Researcher: The surface our binder covers is a hydrophobic pocket rimmed by loops, on a peptidyl-prolyl cis-trans isomerase from Pseudomonadota.

The target sequence: MKKLLLSFSCLFFLVSCNQDTNIQNNLLESEKFLVTNLLNSGVVELESGLQYLVLDSVNFEEAHPKLTDTITADFHGTLINGKVFWSSVEMGEPLTIQLSKLIPGCQKVISYMREGDRWRVFIHPDLAYGEEGRPTIPPNSALIFDIELFSFRSDI

The starting 64-residue minibinder: QKKEESESEKSEKEEKEIAKRLKELKKKGVDPKKIAKLKQKLAGGPFVNLEEVFEDFMNELEDD

Co-folded model of the target and the binder:
């Protein structure tokens, strides 16, 4: 039993060894991208590993979403190589969700947005999916989200 | 019985549970378009907790 399990683990371990090399290279690529991106005009660093660029801002209200609020927004997410990993725009339906249910980078940046903002957001993997990743997001990927905030409401 | 669960084994367990729940929704006759959207959200949506994604989906079905 234990020896058989070790055999299966060895097979998966061989695949993991290739991914381990890519994990470190991906982290270096992600961090290099974020450092270089701060040189682009208009990019603002909100905190370490979290940057944004205002693409459009049409605001009639000054309020910001709270973590307990439900937001309605479009998200268009790409990796640093330009590959789309997920997009509510391509799905044809904005995302409506409580802000606290999003990844930490999105929680933070959206709490600074107002209705009518469209921002390009650059998120270090530590504020997203880290080494774990997702089926469409390799380990240690920086994420680029174009986020357009349409509305938010208090659930109370 | 000391058993270490690796990140690889954790991920496989989550993948199997997700696949099982998606099959159950399909058997119950849930709209295939809604299941496809749920699947995309689970694959790469900006969500921190996949179980909450399932809960929200199930709650939306009840509201219909």
């Amino acid at each position: 039993m234990k020896k058989l399990l070790l055999s299966f683990s060895c097979l998966f371990f061989l695949v993991s060894c290739n991914q381990d090399t890519n994990i470190q290279n991906n982290l270096l690529e992600s961090e290099k991208f974020l450092v270089t991106n701060l040189l682009n005009s208009g990019v603002v660093e909100l905190e370490s590993g979290l940057q944004y660029l205002v693409l459009d801002s049409v605001n009639f209200e000054e309020a910001h979403p709270k973590l307990t609020d439900t937001i309605t927004a479009d998200f268009h997410g790409t990796l640093i190589n330009g590959k789309v990993f997920w997009s509510s725009v391509e799905m044809g339906e904005p995302l409506t969700i409580q802000l606290s249910k999003l990844i930490p980078g999105c929680q933070k940046v959206i709490s600074y947005m107002r209705e009518g903002d469209r921002w390009r957001v650059f998120i270090h993997p530590d504020l997203a999916y880290g080494e774990e990743g997702r089926p469409t997001i390799p380990p240690n990927s920086a994420l680029i989200f174009d986020i357009e905030l349409f509305s938010f409401r208090s659930d109370i | 019985q000391k058993k270490e669960e690796s990140e690889s084994e954790k991920s496989e367990k989550e993948e199997k549970e997700i696949a099982k729940r998606l099959k159950e929704l399909k058997k119950k006759g849930v709209d295939p378009k809604k299941i496809a959207k749920l699947k995309q959200k689970l694959a790469g949506g900006p969500f921190v907790n996949l179980e909450e994604v399932f809960e929200d989906f199930m709650n939306e079905l009840e509201d219909d």

Modeller: Every structure and binding effect we discuss is computed, not measured. The binder's loop from G45 to V48 lies in the pocket, among the target's F75, W86, L95, I97, L102 and F145. The binder's second helix meets the target's M91 and T136, and its third meets K101.

Researcher: Each step alters the baseline, our best design so far. Replaced residues are the binder's, and their partners the target's. Take K41E and D56F. K41 grazes W86, and D56 has no lasting contact. Is predicted binding better?

Modeller: No, it's worse, and no reliable pose emerges. Glutamate may suit the face of an aromatic ring less than lysine does, but either replacement could be responsible.

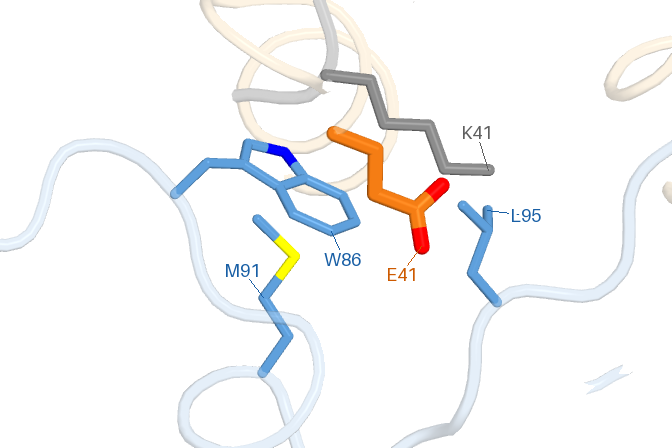
K41E near target W86, M91 and L95, with the old side chain gray, the new one orange and target residues blue. Here and below, any dashes link polar atoms that lie close in one sampled model; the description keeps to bonds found in a majority of the models.

Researcher: Next, S8H and V48A. S8 has no regular partner, while V48 rests against K101 and L102 and shares a backbone hydrogen bond with K101. Is the predicted effect enhancing, neutral or detrimental?

Modeller: Enhancing, so this becomes the baseline. H8 brushes Q19, and A48 keeps the hydrogen bond. Binder P46 gains contact with L95, and binder L50 with R134. The smaller alanine may let the loop settle better.

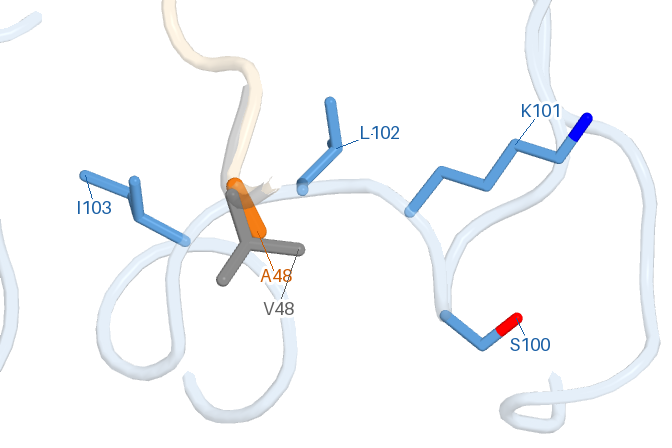
V48A beside target K101, L102 and I103.

Researcher: Now S11E and F47Y. S11 skims E132. F47 lies against W86, L95 and I97, its backbone hydrogen-bonded to Y129. Is modelled binding enhanced?

Modeller: No, greatly diminished, with no dependable pose. Tyrosine's hydroxyl may fit this greasy patch poorly, and E11 could repel E132.

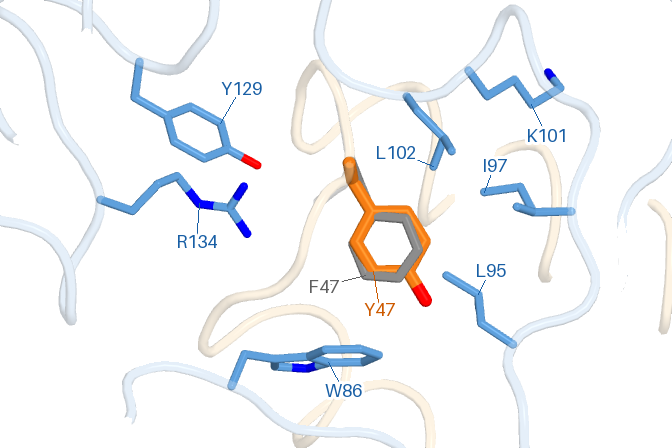
F47Y among target W86, L95, I97 and Y129.

Researcher: E15 lightly touches P135, and G45's backbone hydrogen-bonds to Y129. Would E15G with G45S be expected to bind better or worse?

Modeller: Far worse than the baseline, and its placement is uncertain. The loop may need glycine's backbone freedom, while a glycine at 15 could loosen the first helix.

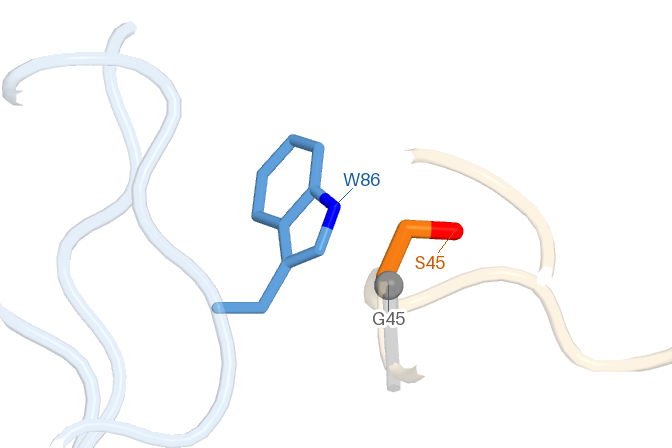
G45S near target W86.

Researcher: P46 nestles among F75, W86, L95, L102 and F145, sharing a backbone hydrogen bond with I103. A48 bonds likewise to K101. Suppose I claim that P46S with A48V binds better.

Modeller: The prediction disagrees: much worse, with no trustworthy pose. Valine sat at 48 in the starting design, so I suspect serine more, as it trades proline's rigid, nonpolar ring for a small polar group.

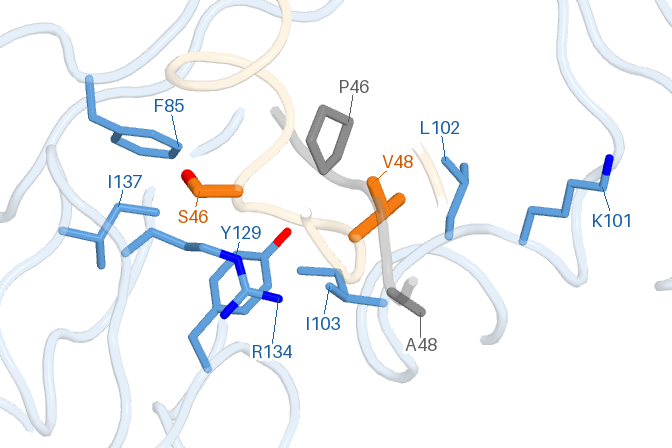
P46S and A48V laid onto the earlier pose, near target K101, L102, I103 and Y129.

Researcher: Then P46A, at that same pocket position, with L50I, where leucine leans on R134. Is predicted binding better?

Modeller: No, far worse, again without a clear pose. Alanine is nonpolar but probably underfills the pocket. The branched isoleucine may contribute too.

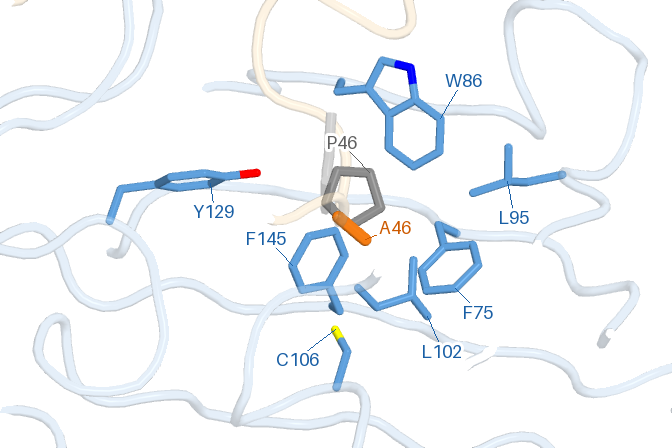
P46A amid target F75, W86, L102 and F145.

Researcher: Consider A43E and L50A. A43 meets P135 and hydrogen-bonds to T136 through its backbone, and L50 still leans on R134. How do you classify the computed effect?

Modeller: Enhancing, and both carry forward. E43 keeps alanine's contacts, while A50 only grazes R134. Binder E15 now rests on P135 and A48 on L102, though Q40 loses a hydrogen bond to W86 and P46 loses L95. These shifts don't clearly explain the gain.

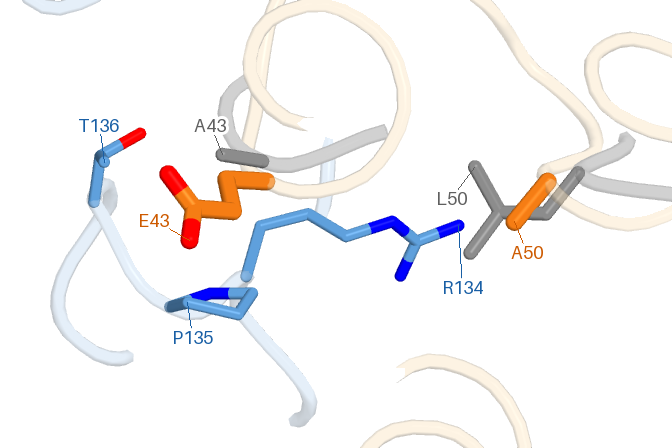
A43E and L50A by target R134, P135 and T136.

Researcher: E4 has no stable partner, and F47 covers W86, L95 and I97. Do E4K and F47L enhance modelled binding?

Modeller: No, they sharply diminish it, leaving no convincing pose. Leucine is hydrophobic but lacks the broad, flat ring, which makes it the likelier cause.

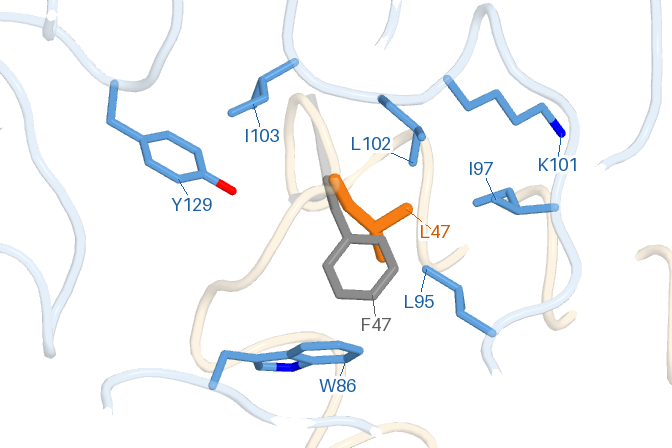
F47L among target W86, L95 and I97.

Researcher: H8S and A48V restore starting residues. H8 now has no consistent contact, while A48 bonds to K101 and touches L102. Better or worse?

Modeller: Far worse than the baseline in the prediction, with the pose unresolved. Valine may crowd the loop, but both residues worked in the starting pose, so their effect seems to depend on context.

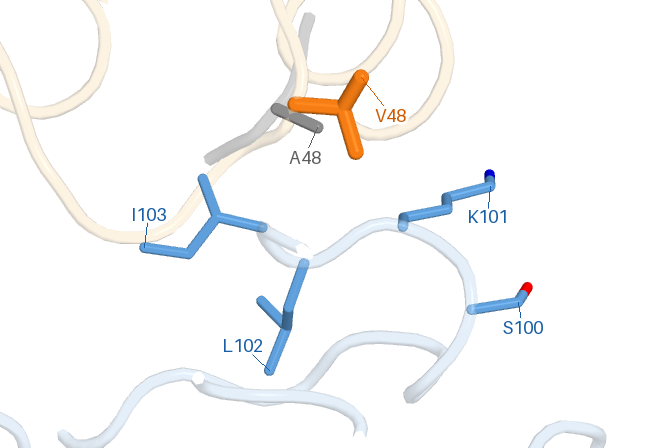
A48V beside target K101, L102 and I103.

Researcher: E7 just reaches E132, as A50 does R134. Would you agree that E7Y with A50G binds better?

Modeller: I'd disagree; it's predicted to be about equal, so the baseline stays. Y7 lies against I23 and P139, and G50 has no persistent contact. The effects may be minor or may cancel.

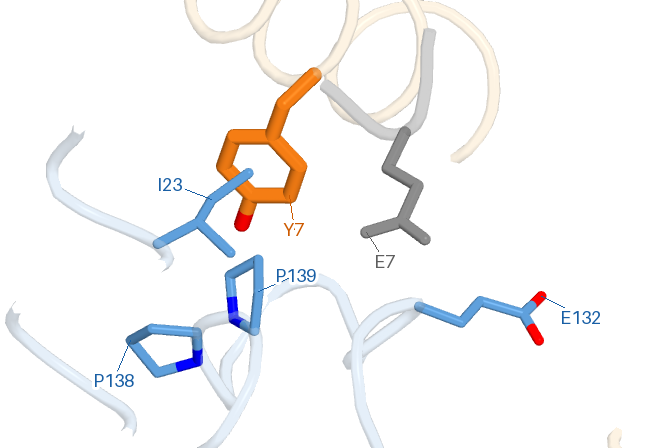
E7Y near target I23, E132 and P139, with the old binder laid onto the new pose.

Researcher: Now F47V and A50V, replacing the ring on W86, L95 and I97 and the alanine grazing R134. Is predicted binding better?

Modeller: No, worse. V47 keeps the Y129 hydrogen bond but loses the ring's packing, and V50 still only grazes R134. Binder E43 lets go of P135 and T136. New contacts, including a salt bridge from binder E52 to K101, apparently don't compensate.

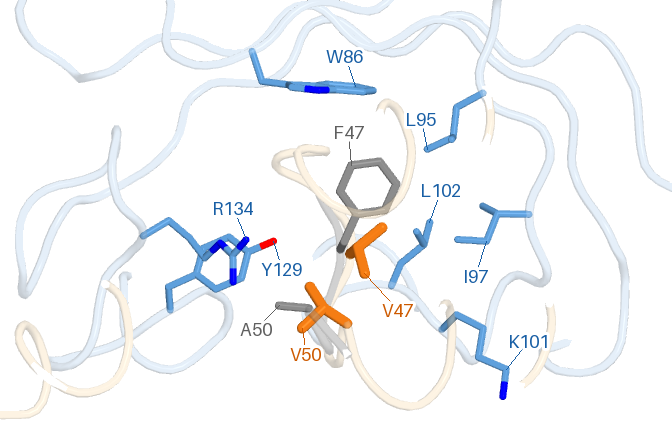
F47V and A50V near target W86, L95, I97 and R134.

Researcher: What about E7P and E43M? E7 skims E132, while E43 touches P135 and holds T136 through its backbone. Enhancing, neutral or detrimental?

Modeller: Enhancing in the model, giving a new baseline. P7 rests on P139. M43 keeps the earlier contacts and also packs against T136, and binder L42's backbone now hydrogen-bonds to R134. Both replacements swap an acid for nonpolar contact, so either could help.

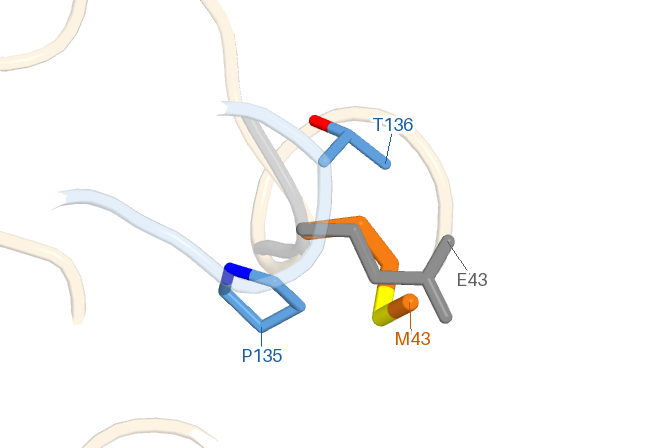
E43M against target P135 and T136.

Researcher: Q40 sits against M91, and K41 against W86. Is computed binding enhanced by Q40R and K41L?

Modeller: No, greatly diminished. Both contacts survive, R40's backbone hydrogen-bonds to W86, and binder P46 regains L95. But binder F47 loses W86 and A48 loses L102, so changes on this helix may unseat the loop.

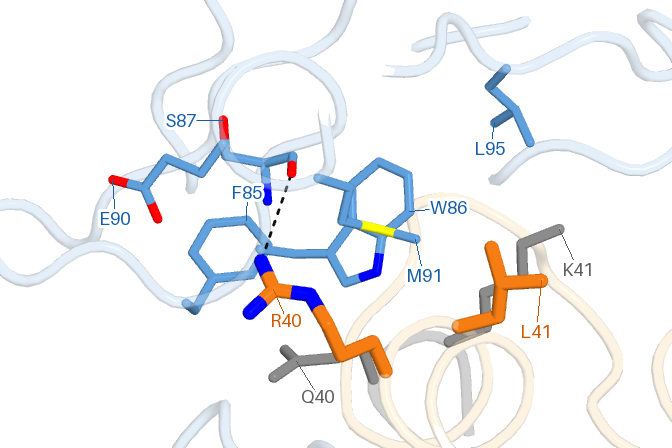
Q40R and K41L near target W86 and M91.

Researcher: Take E15D, where glutamate brushes P135, with F47R, replacing the ring on W86, L95 and I97. Better or worse?

Modeller: Predicted to be far worse, with no credible pose. Arginine would put a charge on a hydrophobic patch, probably a greater cost than shortening E15.

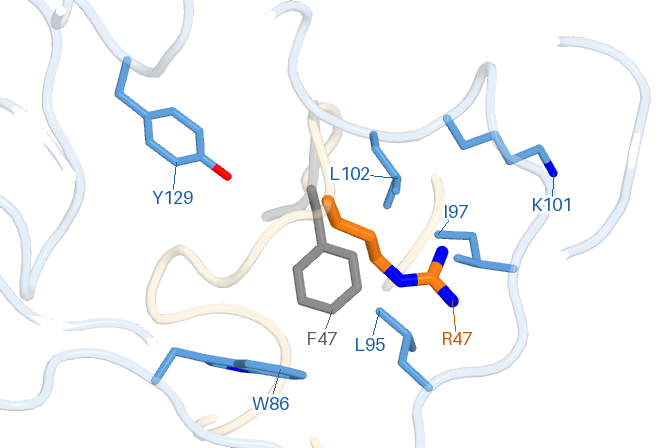
F47R among target W86, L95 and I97.

Researcher: M43 lies along P135 and T136, and A48 touches L102 while bonding to K101. My claim is that M43F with A48G binds better.

Modeller: The model disagrees: much worse. Both positions keep their backbone hydrogen bonds, but F43 no longer packs against T136, nor G48 against L102. Binder K41 loses W86 and L42 loses R134, despite gains at Q40 and P46. The ring may be too rigid, or glycine too small and flexible.

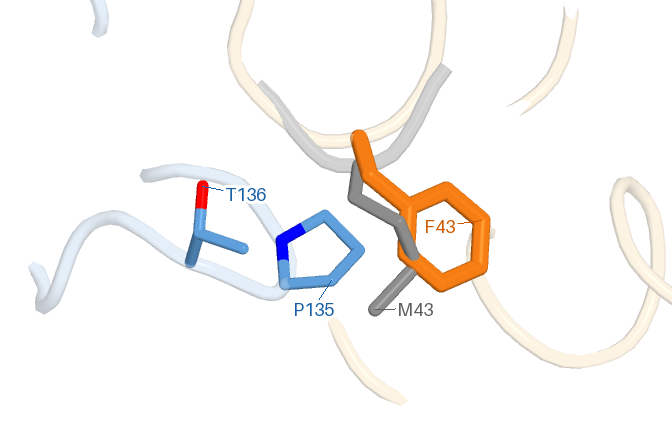
M43F beside target P135 and T136.

Researcher: E14 forms a salt bridge with R134, and Q40 lies on M91. Is predicted binding better after E14K and Q40V?

Modeller: No, far worse. K14 pairs with E132 but brings its positive charge near R134, and V40 only grazes W86 and M91. Binder A48 gains a hydrogen bond to R134 as L42 loses one, and M43's side chain leaves T136. Repulsion and lost reach are both plausible causes.

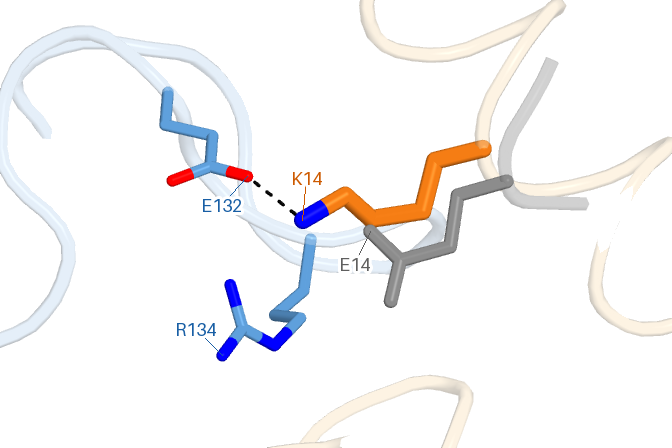
E14K near target E132 and R134.

Researcher: P46 sits among F75, W86, L102 and F145, and F47 on W86, L95 and I97. How would you classify P46M with F47L?

Modeller: Strongly detrimental in the prediction, with no settled pose. Both remain hydrophobic, which suggests that shape matters as well.

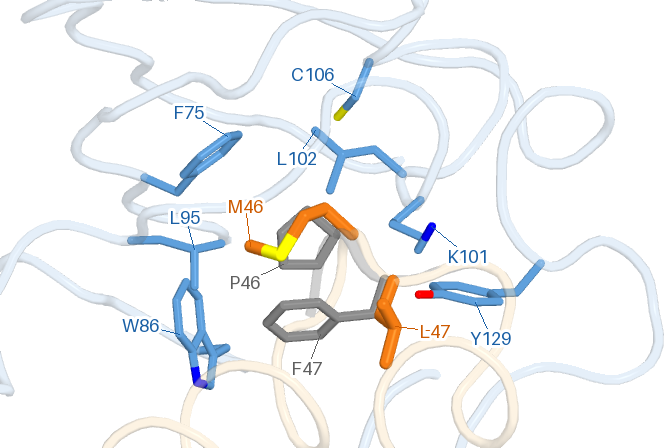
P46M and F47L amid target F75, W86, L95 and L102.

Researcher: Which design is best overall, and what does this target want?

Modeller: The one carrying E7P, S8H, A43M, V48A and L50A. It has a confidently modelled interface and is predicted to bind far better than the start.

Its sequence: QKKEESPHEKSEKEEKEIAKRLKELKKKGVDPKKIAKLKQKLMGGPFANAEEVFEDFMNELEDD

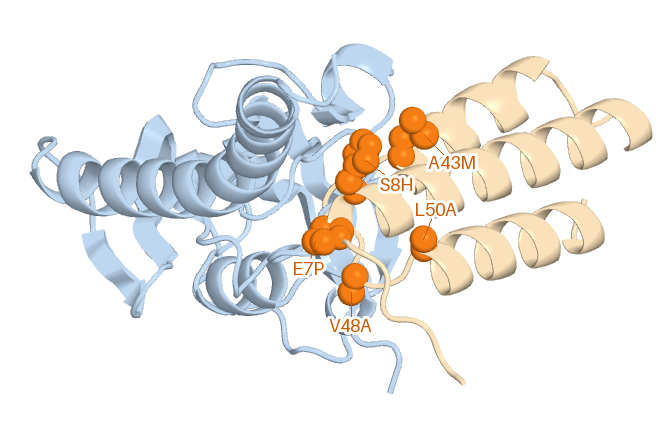
The final complex, target pale blue and binder pale orange, with side chains that differ from the start as orange spheres.

Modeller: The predictions favor a binder loop with glycine at 45, proline at 46 in the aromatic pocket, phenylalanine at 47 and alanine at 48. Its backbone hydrogen-bonds to the target's Y129, I103 and K101.

Around the loop, they favor flexible, nonpolar methionine at 43 against P135 and T136, proline at 7 on P139, and a small residue at 50. They retain the long side chains of binder Q40 and K41 on M91 and W86, and salt bridges from binder E14 to R134, K37 to E93 and D56 to K101.

The replacements came in pairs, so individual preferences are inferences. The predictions argue against a positive charge at 14, against enlarging 45 or removing the side chain at 48, and above all against replacing P46 or F47, even with other hydrophobic residues.